The target was the muconolactone isomerase domain-containing protein.

Target sequence: MKYLVTGHQVIPGAGHTDQVNYLRAAKAWVKRHKEAGQLEAVYSFTDGGGVFIMNVSSHEELMKLLLTFPLSPLTQWSVRPMIDFVESADIIINTLKNFA

Starting minibinder sequence: SSDDMKDLQFDGLNDAELQVKFKAVHKKLLAKYKRLKKAARKDNKAAQFNLKFQAVILDDMAKTDDPDEVLSLGFQFNNFSPLIEAIIARDNQ

In silico complex, binder last:
């Protein structure tokens, strides 16, 4: 199952040292979960926040990724499930044919 | 807190100093886990579910000697603590 996950940080003015440690922790988390095949893409937005394409086998696995991300307490999440475009189109075409 | 963040400061430490500090951090977080587990009723499924994450995090922390991994796992553990406390507090209402 694939999810588009975007995060927006609401950082309340934490000190420089804390921000460095949060980012070091986040980098190690990203490395671990990329190596596990759970993160297909990870990017920062140039104006803040970032995006993941998460590849998980269950909603519990998705929840674990969101809850364990080191910046999670500072993050407002948006989560959107994704389907392959051709598969989505085929489902819609077949459904519309049944109403004809 | 700043005290929790100080526990996860590993810069400038040699290998022997890192091992001492890794053991101290693990021991401190294990003690926190045990207090939360004791406070959570066994039939509180939400608390037990979140405590399971902390147990796995502690096991993973014991398996690594990479300071960046220990830092990351420490942050992950600390993210669960206030959530578990809130769940326990709600159960006591």
């Amino acid at each position: 199952m694939k999810y588009l996950v975007t995060g927006h940080q609401v950082i309340p003015g934490a000190g420089h040292t804390d921000q460095v440690n949060y980012l070091r922790a986040a980098k190690a988390w990203v490395k671990r979960h990329k190596e596990a095949g759970q993160l297909e893409a990870v990017y920062s937005f140039t104006d803040g926040g970032g995006v993941f394409i998460m590849n998980v086998s269950s909603h519990e696995e998705l929840m674990k990724l969101l809850l364990t991300f080191p910046l999670s307490p500072l993050t407002q999440w948006s989560v959107r499930p994704m389907i392959d475009f051709v598969e989505s189109a085929d489902i819609i075409i077949n459904t519309l044919k049944n109403f004809a | 807190s700043s005290d929790d963040m100080k526990d996860l400061q590993f810069d400038g430490l040699n290998d022997a100093e890192l091992q001492v500090k890794f053991k101290a951090v693990h021991k401190k977080l294990l003690a926190k886990y045990k207090r939360l587990k004791k406070a959570a009723r066994k039939d509180n499924k939400a608390a037990q579910f979140n405590l399971k994450f902390q147990a796995v995090i502690l096991d993973d922390m014991a398996k690594t000697d990479d300071p960046d991994e220990v830092l990351s796992l420490g942050f992950q553990f600390n993210n669960f603590s206030p959530l578990i406390e809130a769940i326990i507090a709600r159960d006591n209402q």

All structures and changes in binding described here were predicted computationally, and none was measured in the lab.

## Candidate 1: Asn71

Changing leucine 71 to asparagine, in helix 4 of the binder, gave a far poorer predicted binder than the starting design. Leu71 had rested against Asn21, Arg24 and Ala25 on a target helix, whereas the variant could not be placed on the target with confidence. A small polar amide probably made a poor replacement for leucine's nonpolar surface. The starting design remained the incumbent.

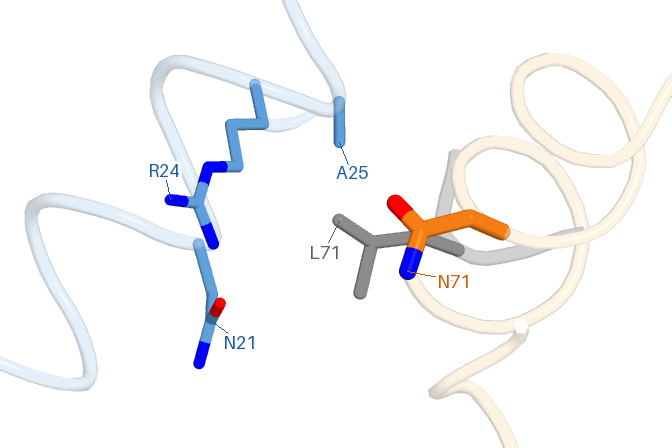
Binder leucine 71 to asparagine, with the old side chain in gray, the new one in orange, and target Asn21, Arg24 and Ala25 in blue. The close-ups each come from a single predicted structure, whose polar contacts are dashed; the text counts only contacts that most of the models share.

## Candidate 2: Tyr71

The substitution of leucine 71 to tyrosine underperformed the incumbent in silico. No reliable binding mode emerged to show what became of the packing against target Asn21, Arg24 and Ala25. Tyrosine offers plenty of nonpolar surface, but its long, flat ring may have fitted this spot less well than a compact aliphatic group. The binder kept Leu71.

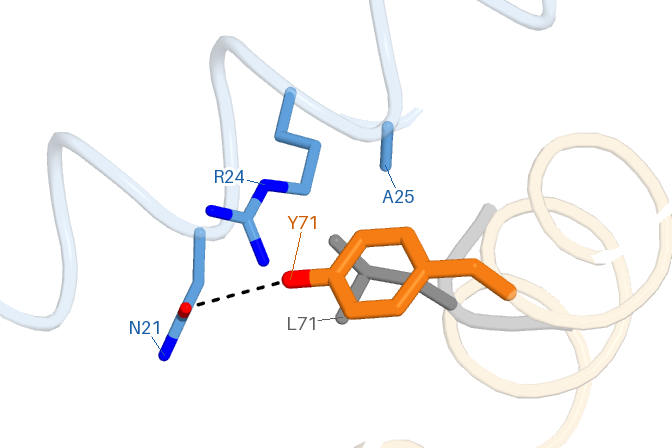
Binder leucine 71 to tyrosine, beside target Asn21, Arg24 and Ala25.

## Candidate 3: Asp56

In binder helix 3, valine 56 to aspartate was predicted to stabilize the complex. Val56 had made no consistent contact with the target, while Asp56 just reached target Lys64. A carboxylate near a lysine can attract it without close packing, so complementary charge was a plausible reason for the gain. This candidate became the incumbent, and Asp56 was carried forward.

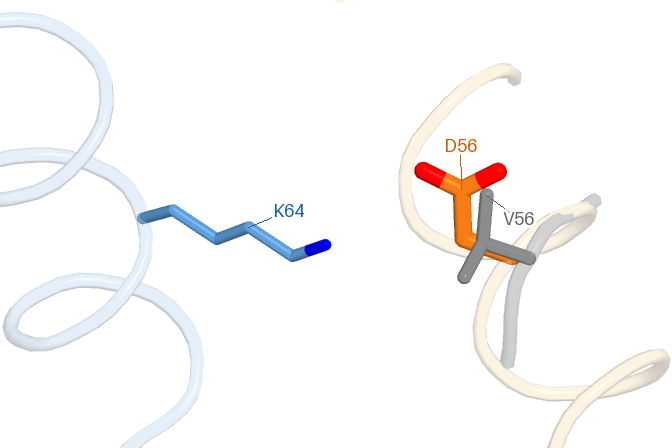
Binder valine 56 to aspartate, shown with target Lys64.

## Candidate 4: His80

Phenylalanine 80 to histidine, in binder helix 4, was predicted to be strongly deleterious. Phe80 had lain against target Leu67 and Thr68, and with histidine the binder's placement became uncertain. Histidine keeps an aromatic ring but adds nitrogens that prefer water or hydrogen-bond partners, which probably suited the surface around the target's leucine poorly. The substitution was dropped.

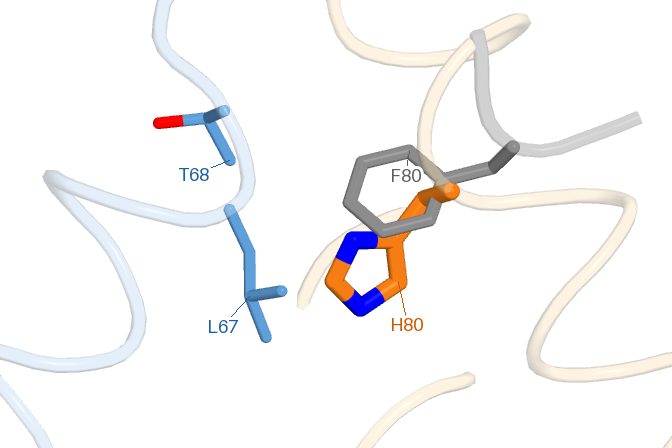
Binder phenylalanine 80 to histidine, next to target Leu67 and Thr68.

## Candidate 5: Glu76

With glutamine 76 to glutamate, also in helix 4, the design was a poorer predicted binder than the incumbent. Binder Gln76 had packed against target Thr68, and the variant yielded no dependable complex. The two side chains are almost the same shape, so the likely cost was a negative charge in a partly buried spot, or the loss of the amide's hydrogen-bond donor. Gln76 stayed.

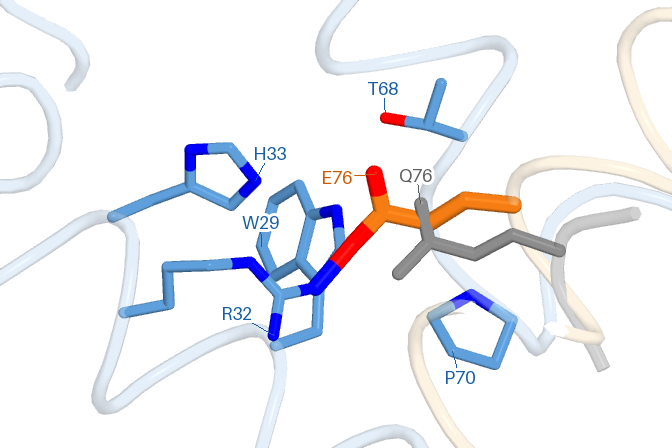
Binder glutamine 76 to glutamate, among target Trp29, Arg32, His33, Thr68 and Pro70.

## Candidate 6: Thr71

Leucine 71 to threonine was predicted to destabilize the complex. In the incumbent, binder Leu71 leaned on target Arg24, but the threonine variant's position was too uncertain to assign contacts. Threonine is shorter and more polar, and may have covered less of the arginine's aliphatic stem. As with asparagine and tyrosine, the leucine was retained.

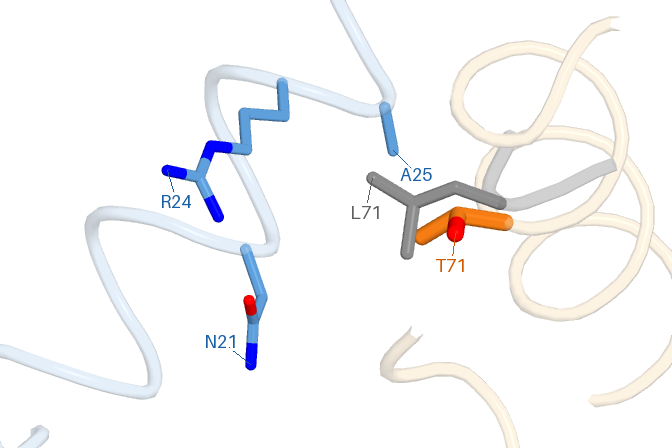
Binder leucine 71 to threonine, facing target Asn21, Arg24 and Ala25.

## Candidate 7: Gln71 and Ile72

This candidate combined leucine 71 to glutamine with serine 72 to isoleucine, and it underperformed by a wide margin in silico. In the incumbent's helix 4, Leu71 contacted target Arg24, while Ser72 sat against target Ala25 and hydrogen-bonded to its backbone. The variant had no convincing docked arrangement. Glutamine added polarity, and isoleucine added bulk while removing a hydroxyl, so either or both could have been responsible. Neither was kept.

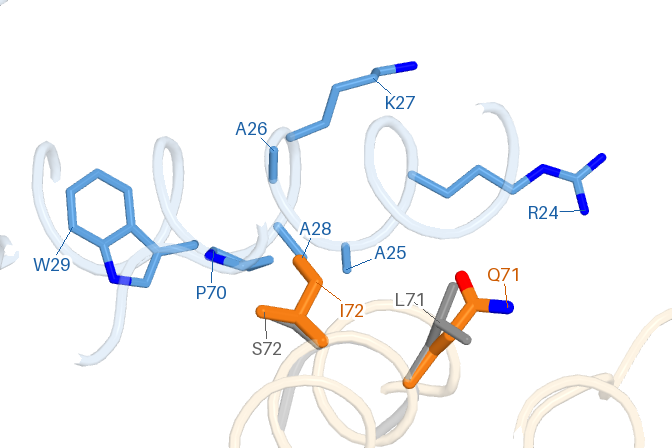
Binder leucine 71 to glutamine and serine 72 to isoleucine, overlaid on the incumbent's pose, with target Arg24 through Trp29 and Pro70.

## Candidate 8: Ala72

On its own, serine 72 to alanine produced a much poorer predicted binder. Alanine lacks the hydroxyl through which binder Ser72 had bonded to the backbone of target Ala25, and the complex was no longer modelled with confidence. Since alanine is small and generally favorable in helices, the missing hydrogen bond was a likelier cause than crowding or a damaged fold. The incumbent stood.

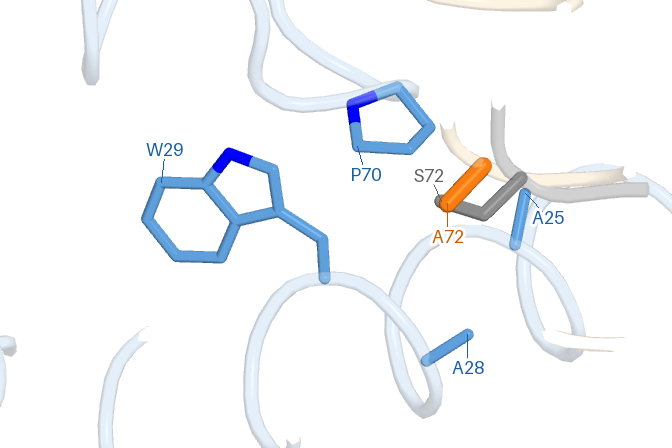
Binder serine 72 to alanine, near target Ala25, Ala28, Trp29 and Pro70.

## Candidate 9: Ile80

Phenylalanine 80 to isoleucine was predicted to be neutral. Binder Ile80 still met target Leu67 but gave up Thr68, and binder Gln76 picked up a contact with target Trp29. Set beside the histidine result, this suggested that position 80 needed nonpolar character more than an aromatic ring. The incumbent kept Phe80.

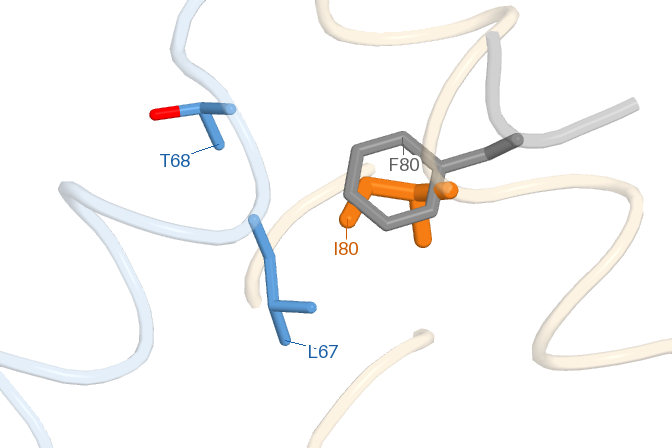
Binder phenylalanine 80 to isoleucine, with target Leu67 and Thr68.

## Candidate 10: Ile69

Glutamate 69 to isoleucine, in binder helix 4, was predicted to destabilize the complex severely. Glu69 had formed a salt bridge with target Arg32, which an uncharged side chain cannot do, and no trustworthy placement was obtained for the variant. Removing a negative charge near that arginine was a plausible cause. The substitution was discarded.

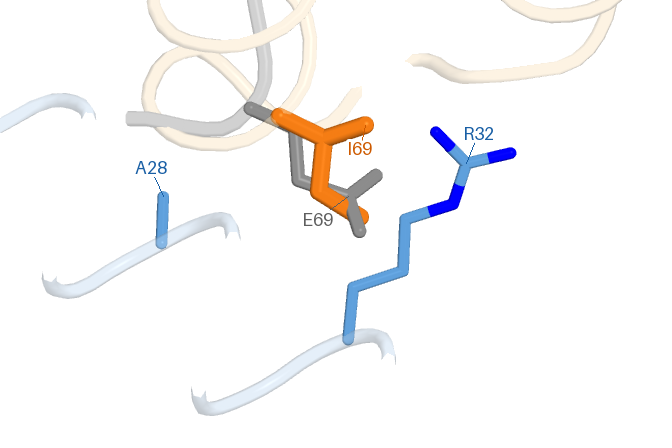
Binder glutamate 69 to isoleucine, alongside target Ala28 and Arg32.

## Candidate 11: Val75

The candidate carrying phenylalanine 75 to valine, in helix 4, far outperformed the incumbent in silico. Binder Phe75 had contacted target Asn21, Tyr22 and Ala25. Val75 kept the latter two and also met Pro70 in a target loop. Elsewhere, binder Met5 gained target Asn21 and binder Phe53 gained target Thr68, while binder Phe80 lost Thr68 and binder Glu69 lost its salt bridge to target Arg32.

The smaller side chain may have fitted better between the target's helix and loop, letting the binder settle differently. The result also suggested that a close salt bridge from Glu69 was not indispensable. This became the incumbent, with Asp56 and Val75.

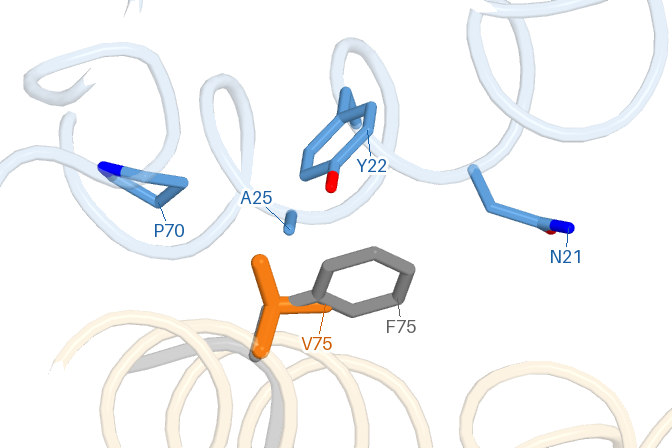
Binder phenylalanine 75 to valine, among target Asn21, Tyr22, Ala25 and Pro70.

## Candidate 12: Leu80

Phenylalanine 80 to leucine performed about level with the new incumbent in silico. Where binder Phe80 had packed against target Leu67, Leu80 only grazed Leu67 and Thr68. Binder Asp56 and Glu69 formed salt bridges with target Lys64 and Arg32, respectively, and binder Phe49 reached target Glu60, but binder Phe53 lost target Thr68. The gains and losses may have cancelled, and the incumbent was unchanged.

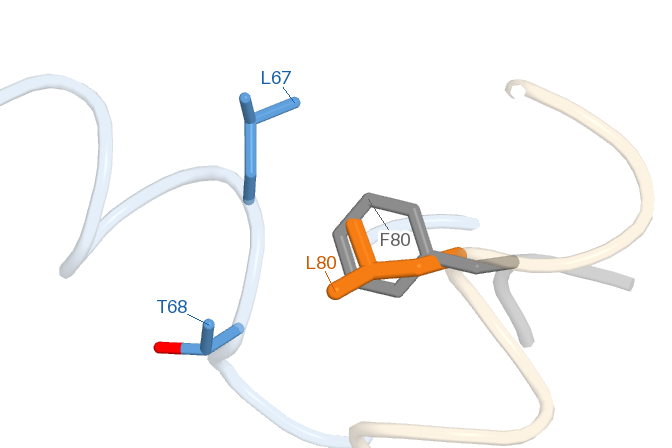
Binder phenylalanine 80 to leucine, beside target Leu67 and Thr68.

## Candidate 13: Ile53

In binder helix 3, phenylalanine 53 to isoleucine was predicted to be roughly neutral. The ring had spanned target Lys64, Leu67 and Thr68, whereas Ile53 merely brushed the last two. The salt bridge from binder Glu69 to target Arg32 returned, as did the contact between binder Phe80 and target Thr68, perhaps offsetting the lighter packing. The incumbent was retained.

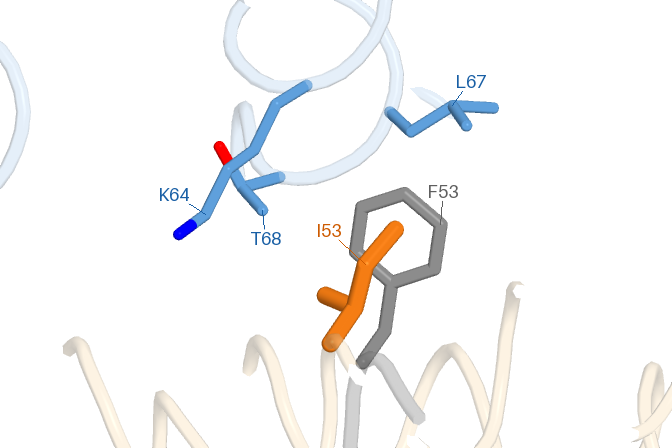
Binder phenylalanine 53 to isoleucine, opposite target Lys64, Leu67 and Thr68.

## Candidate 14: Val79

A far poorer predicted binder resulted from asparagine 79 to valine, in helix 4. Binder Asn79 had engaged a target loop, hydrogen-bonding to the backbone of Pro70 and resting on Pro73. The variant could not be positioned reliably. Valine's side chain cannot form hydrogen bonds, so it probably left that stretch of backbone without a partner. Asn79 was kept.

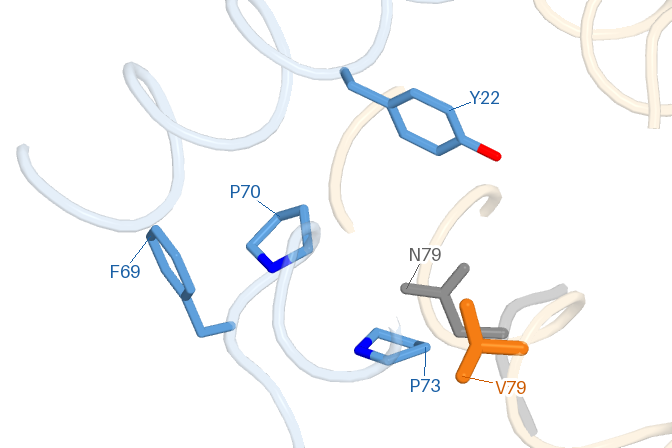
Binder asparagine 79 to valine, with target Tyr22, Phe69, Pro70 and Pro73.

## Candidate 15: Leu25 and Ala72

Valine 25 to leucine, in binder helix 2, was paired with serine 72 to alanine, and together they were predicted to be highly deleterious. Binder position 25 had no lasting target contact before or after. Binder Ala72 still touched target Ala25, but the backbone hydrogen bond was gone. Binder Met5 shifted from target Asn21 to Asp18, and binder Leu71 picked up Asn21.

Ala72 alone had fared similarly in an earlier background, making it the likelier cause, although Leu25 was never tested separately. Both substitutions were dropped.

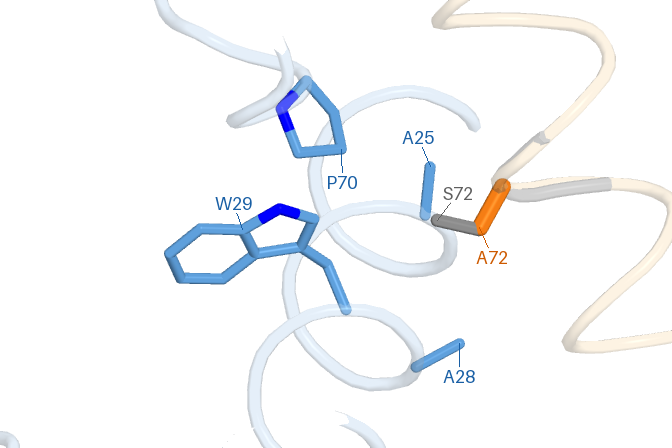
Binder serine 72 to alanine, shown with target Ala25, Ala28, Trp29 and Pro70.

## Candidate 16: Lys53

Phenylalanine 53 to lysine greatly underperformed the incumbent in silico. Binder Lys53 contacted target Lys64 but not Leu67 or Thr68, and binder Phe49 lost target Met63. Renewed contacts from binder Glu69 to target Arg32 and from binder Phe80 to target Thr68 did not compensate. Because isoleucine had reduced packing here without a penalty, placing a positive charge beside the target's lysine seemed the more probable problem. The candidate was set aside.

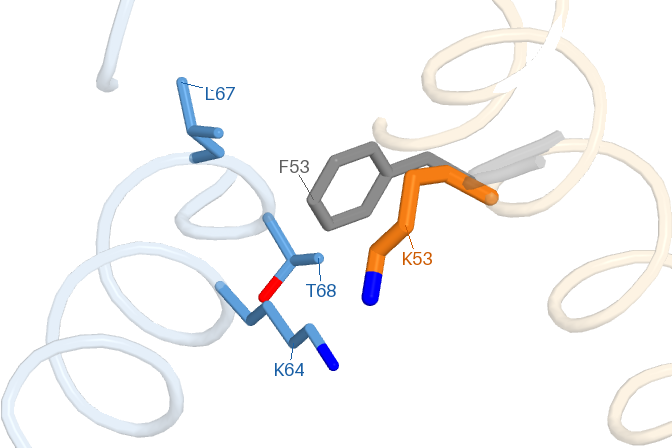
Binder phenylalanine 53 to lysine, near target Lys64, Leu67 and Thr68.

## Candidate 17: Ile53 and Leu80

Made together, phenylalanine 53 to isoleucine and phenylalanine 80 to leucine were predicted to be beneficial. Binder Ile53 kept target Lys64 while releasing Leu67 and Thr68, and binder Leu80 only skimmed Leu67, where the ring had packed. Binder Asp56 and Glu69 gained salt bridges to target Lys64 and Arg32, and binder Phe49 added target Glu60.

Each substitution had been neutral alone, so the gain belonged to the pair. Trimming both rings may have eased the fit around target Leu67, but the contacts did not fully explain it, since Leu80 alone had brought the same new interactions. Both were carried into the new incumbent.

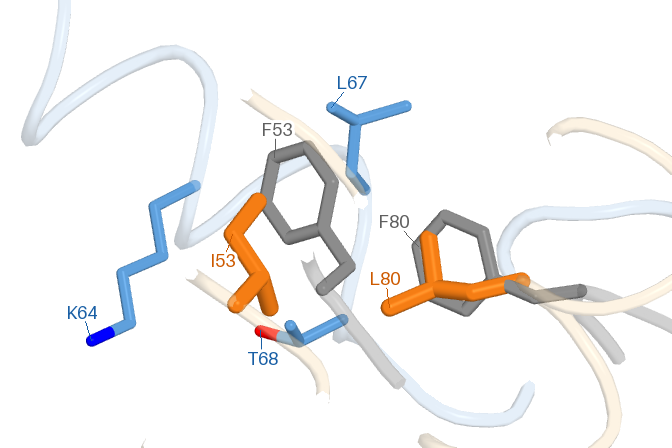
Binder phenylalanine 53 to isoleucine and phenylalanine 80 to leucine, with target Lys64, Leu67 and Thr68.

## Candidate 18: Met75

Valine 75 to methionine was predicted to destabilize the complex. Binder Val75 had touched target Tyr22, Ala25 and Pro70, and Met75 retained only Tyr22. Binder Met5 lost its own contact with that tyrosine, while binder Leu71 gained target Asn21. Like phenylalanine, methionine was probably too large for this site. Val75 stayed.

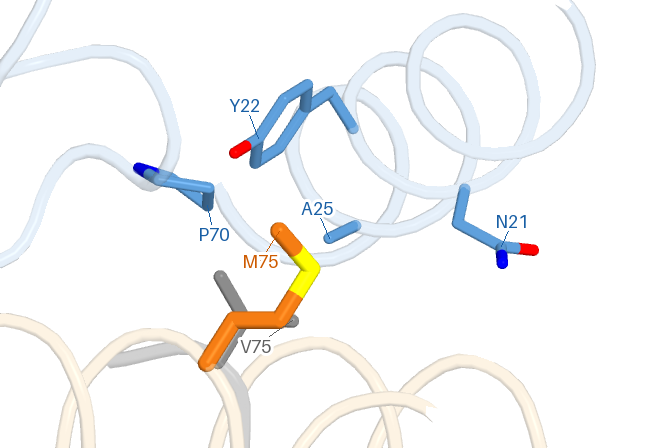
Binder valine 75 to methionine, among target Asn21, Tyr22, Ala25 and Pro70.

## The final design

Candidate 17 was the best design overall, a far better predicted binder than the start, with a confidently modelled interface. It carried phenylalanine 53 to isoleucine, valine 56 to aspartate, phenylalanine 75 to valine and phenylalanine 80 to leucine.

Final sequence: SSDDMKDLQFDGLNDAELQVKFKAVHKKLLAKYKRLKKAARKDNKAAQFNLKIQADILDDMAKTDDPDEVLSLGVQFNNLSPLIEAIIARDNQ

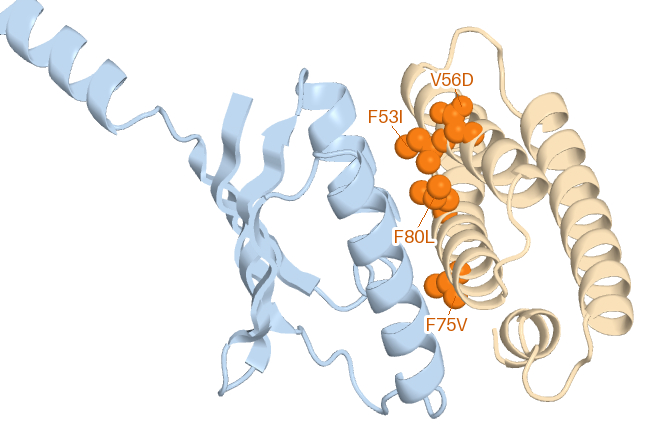
The whole final complex, with the target in pale blue, the binder in pale orange and the side chains that differ from the start as orange spheres.

## What the predictions favored

Binder helix 4 carried much of the interface. The predictions favored a compact nonpolar residue at position 75, where valine met target Tyr22, Ala25 and Pro70, and leucine at 71 against target Arg24. They also favored small polar side chains able to bond to the target's backbone, with binder Ser72 reaching target Ala25 and binder Asn79 reaching target Pro70. Uncharged glutamine was preferred at binder position 76, against target Trp29 and Thr68.

Acidic binder residues suited the target's basic ones, with Asp56 facing target Lys64 and Glu69 facing target Arg32. Binder Asp11 and Asp60 formed further salt bridges to target Arg24 and Arg32. Binder Met5 covered target Asn21 and Tyr22, and binder Phe49 covered target Glu60, Met63 and Leu67. Positions 5, 11, 49 and 60 were never varied, so their preferences remained untested. Binder positions 53 and 80 accepted aromatic or aliphatic nonpolar residues, and did best when made smaller together.

The predictions argued against lysine at binder position 53, histidine at 80, glutamate at 76 and bulky residues at 75. They also disfavored polar or aromatic replacements for binder Leu71, and nonpolar ones for binder Glu69, Ser72 and Asn79.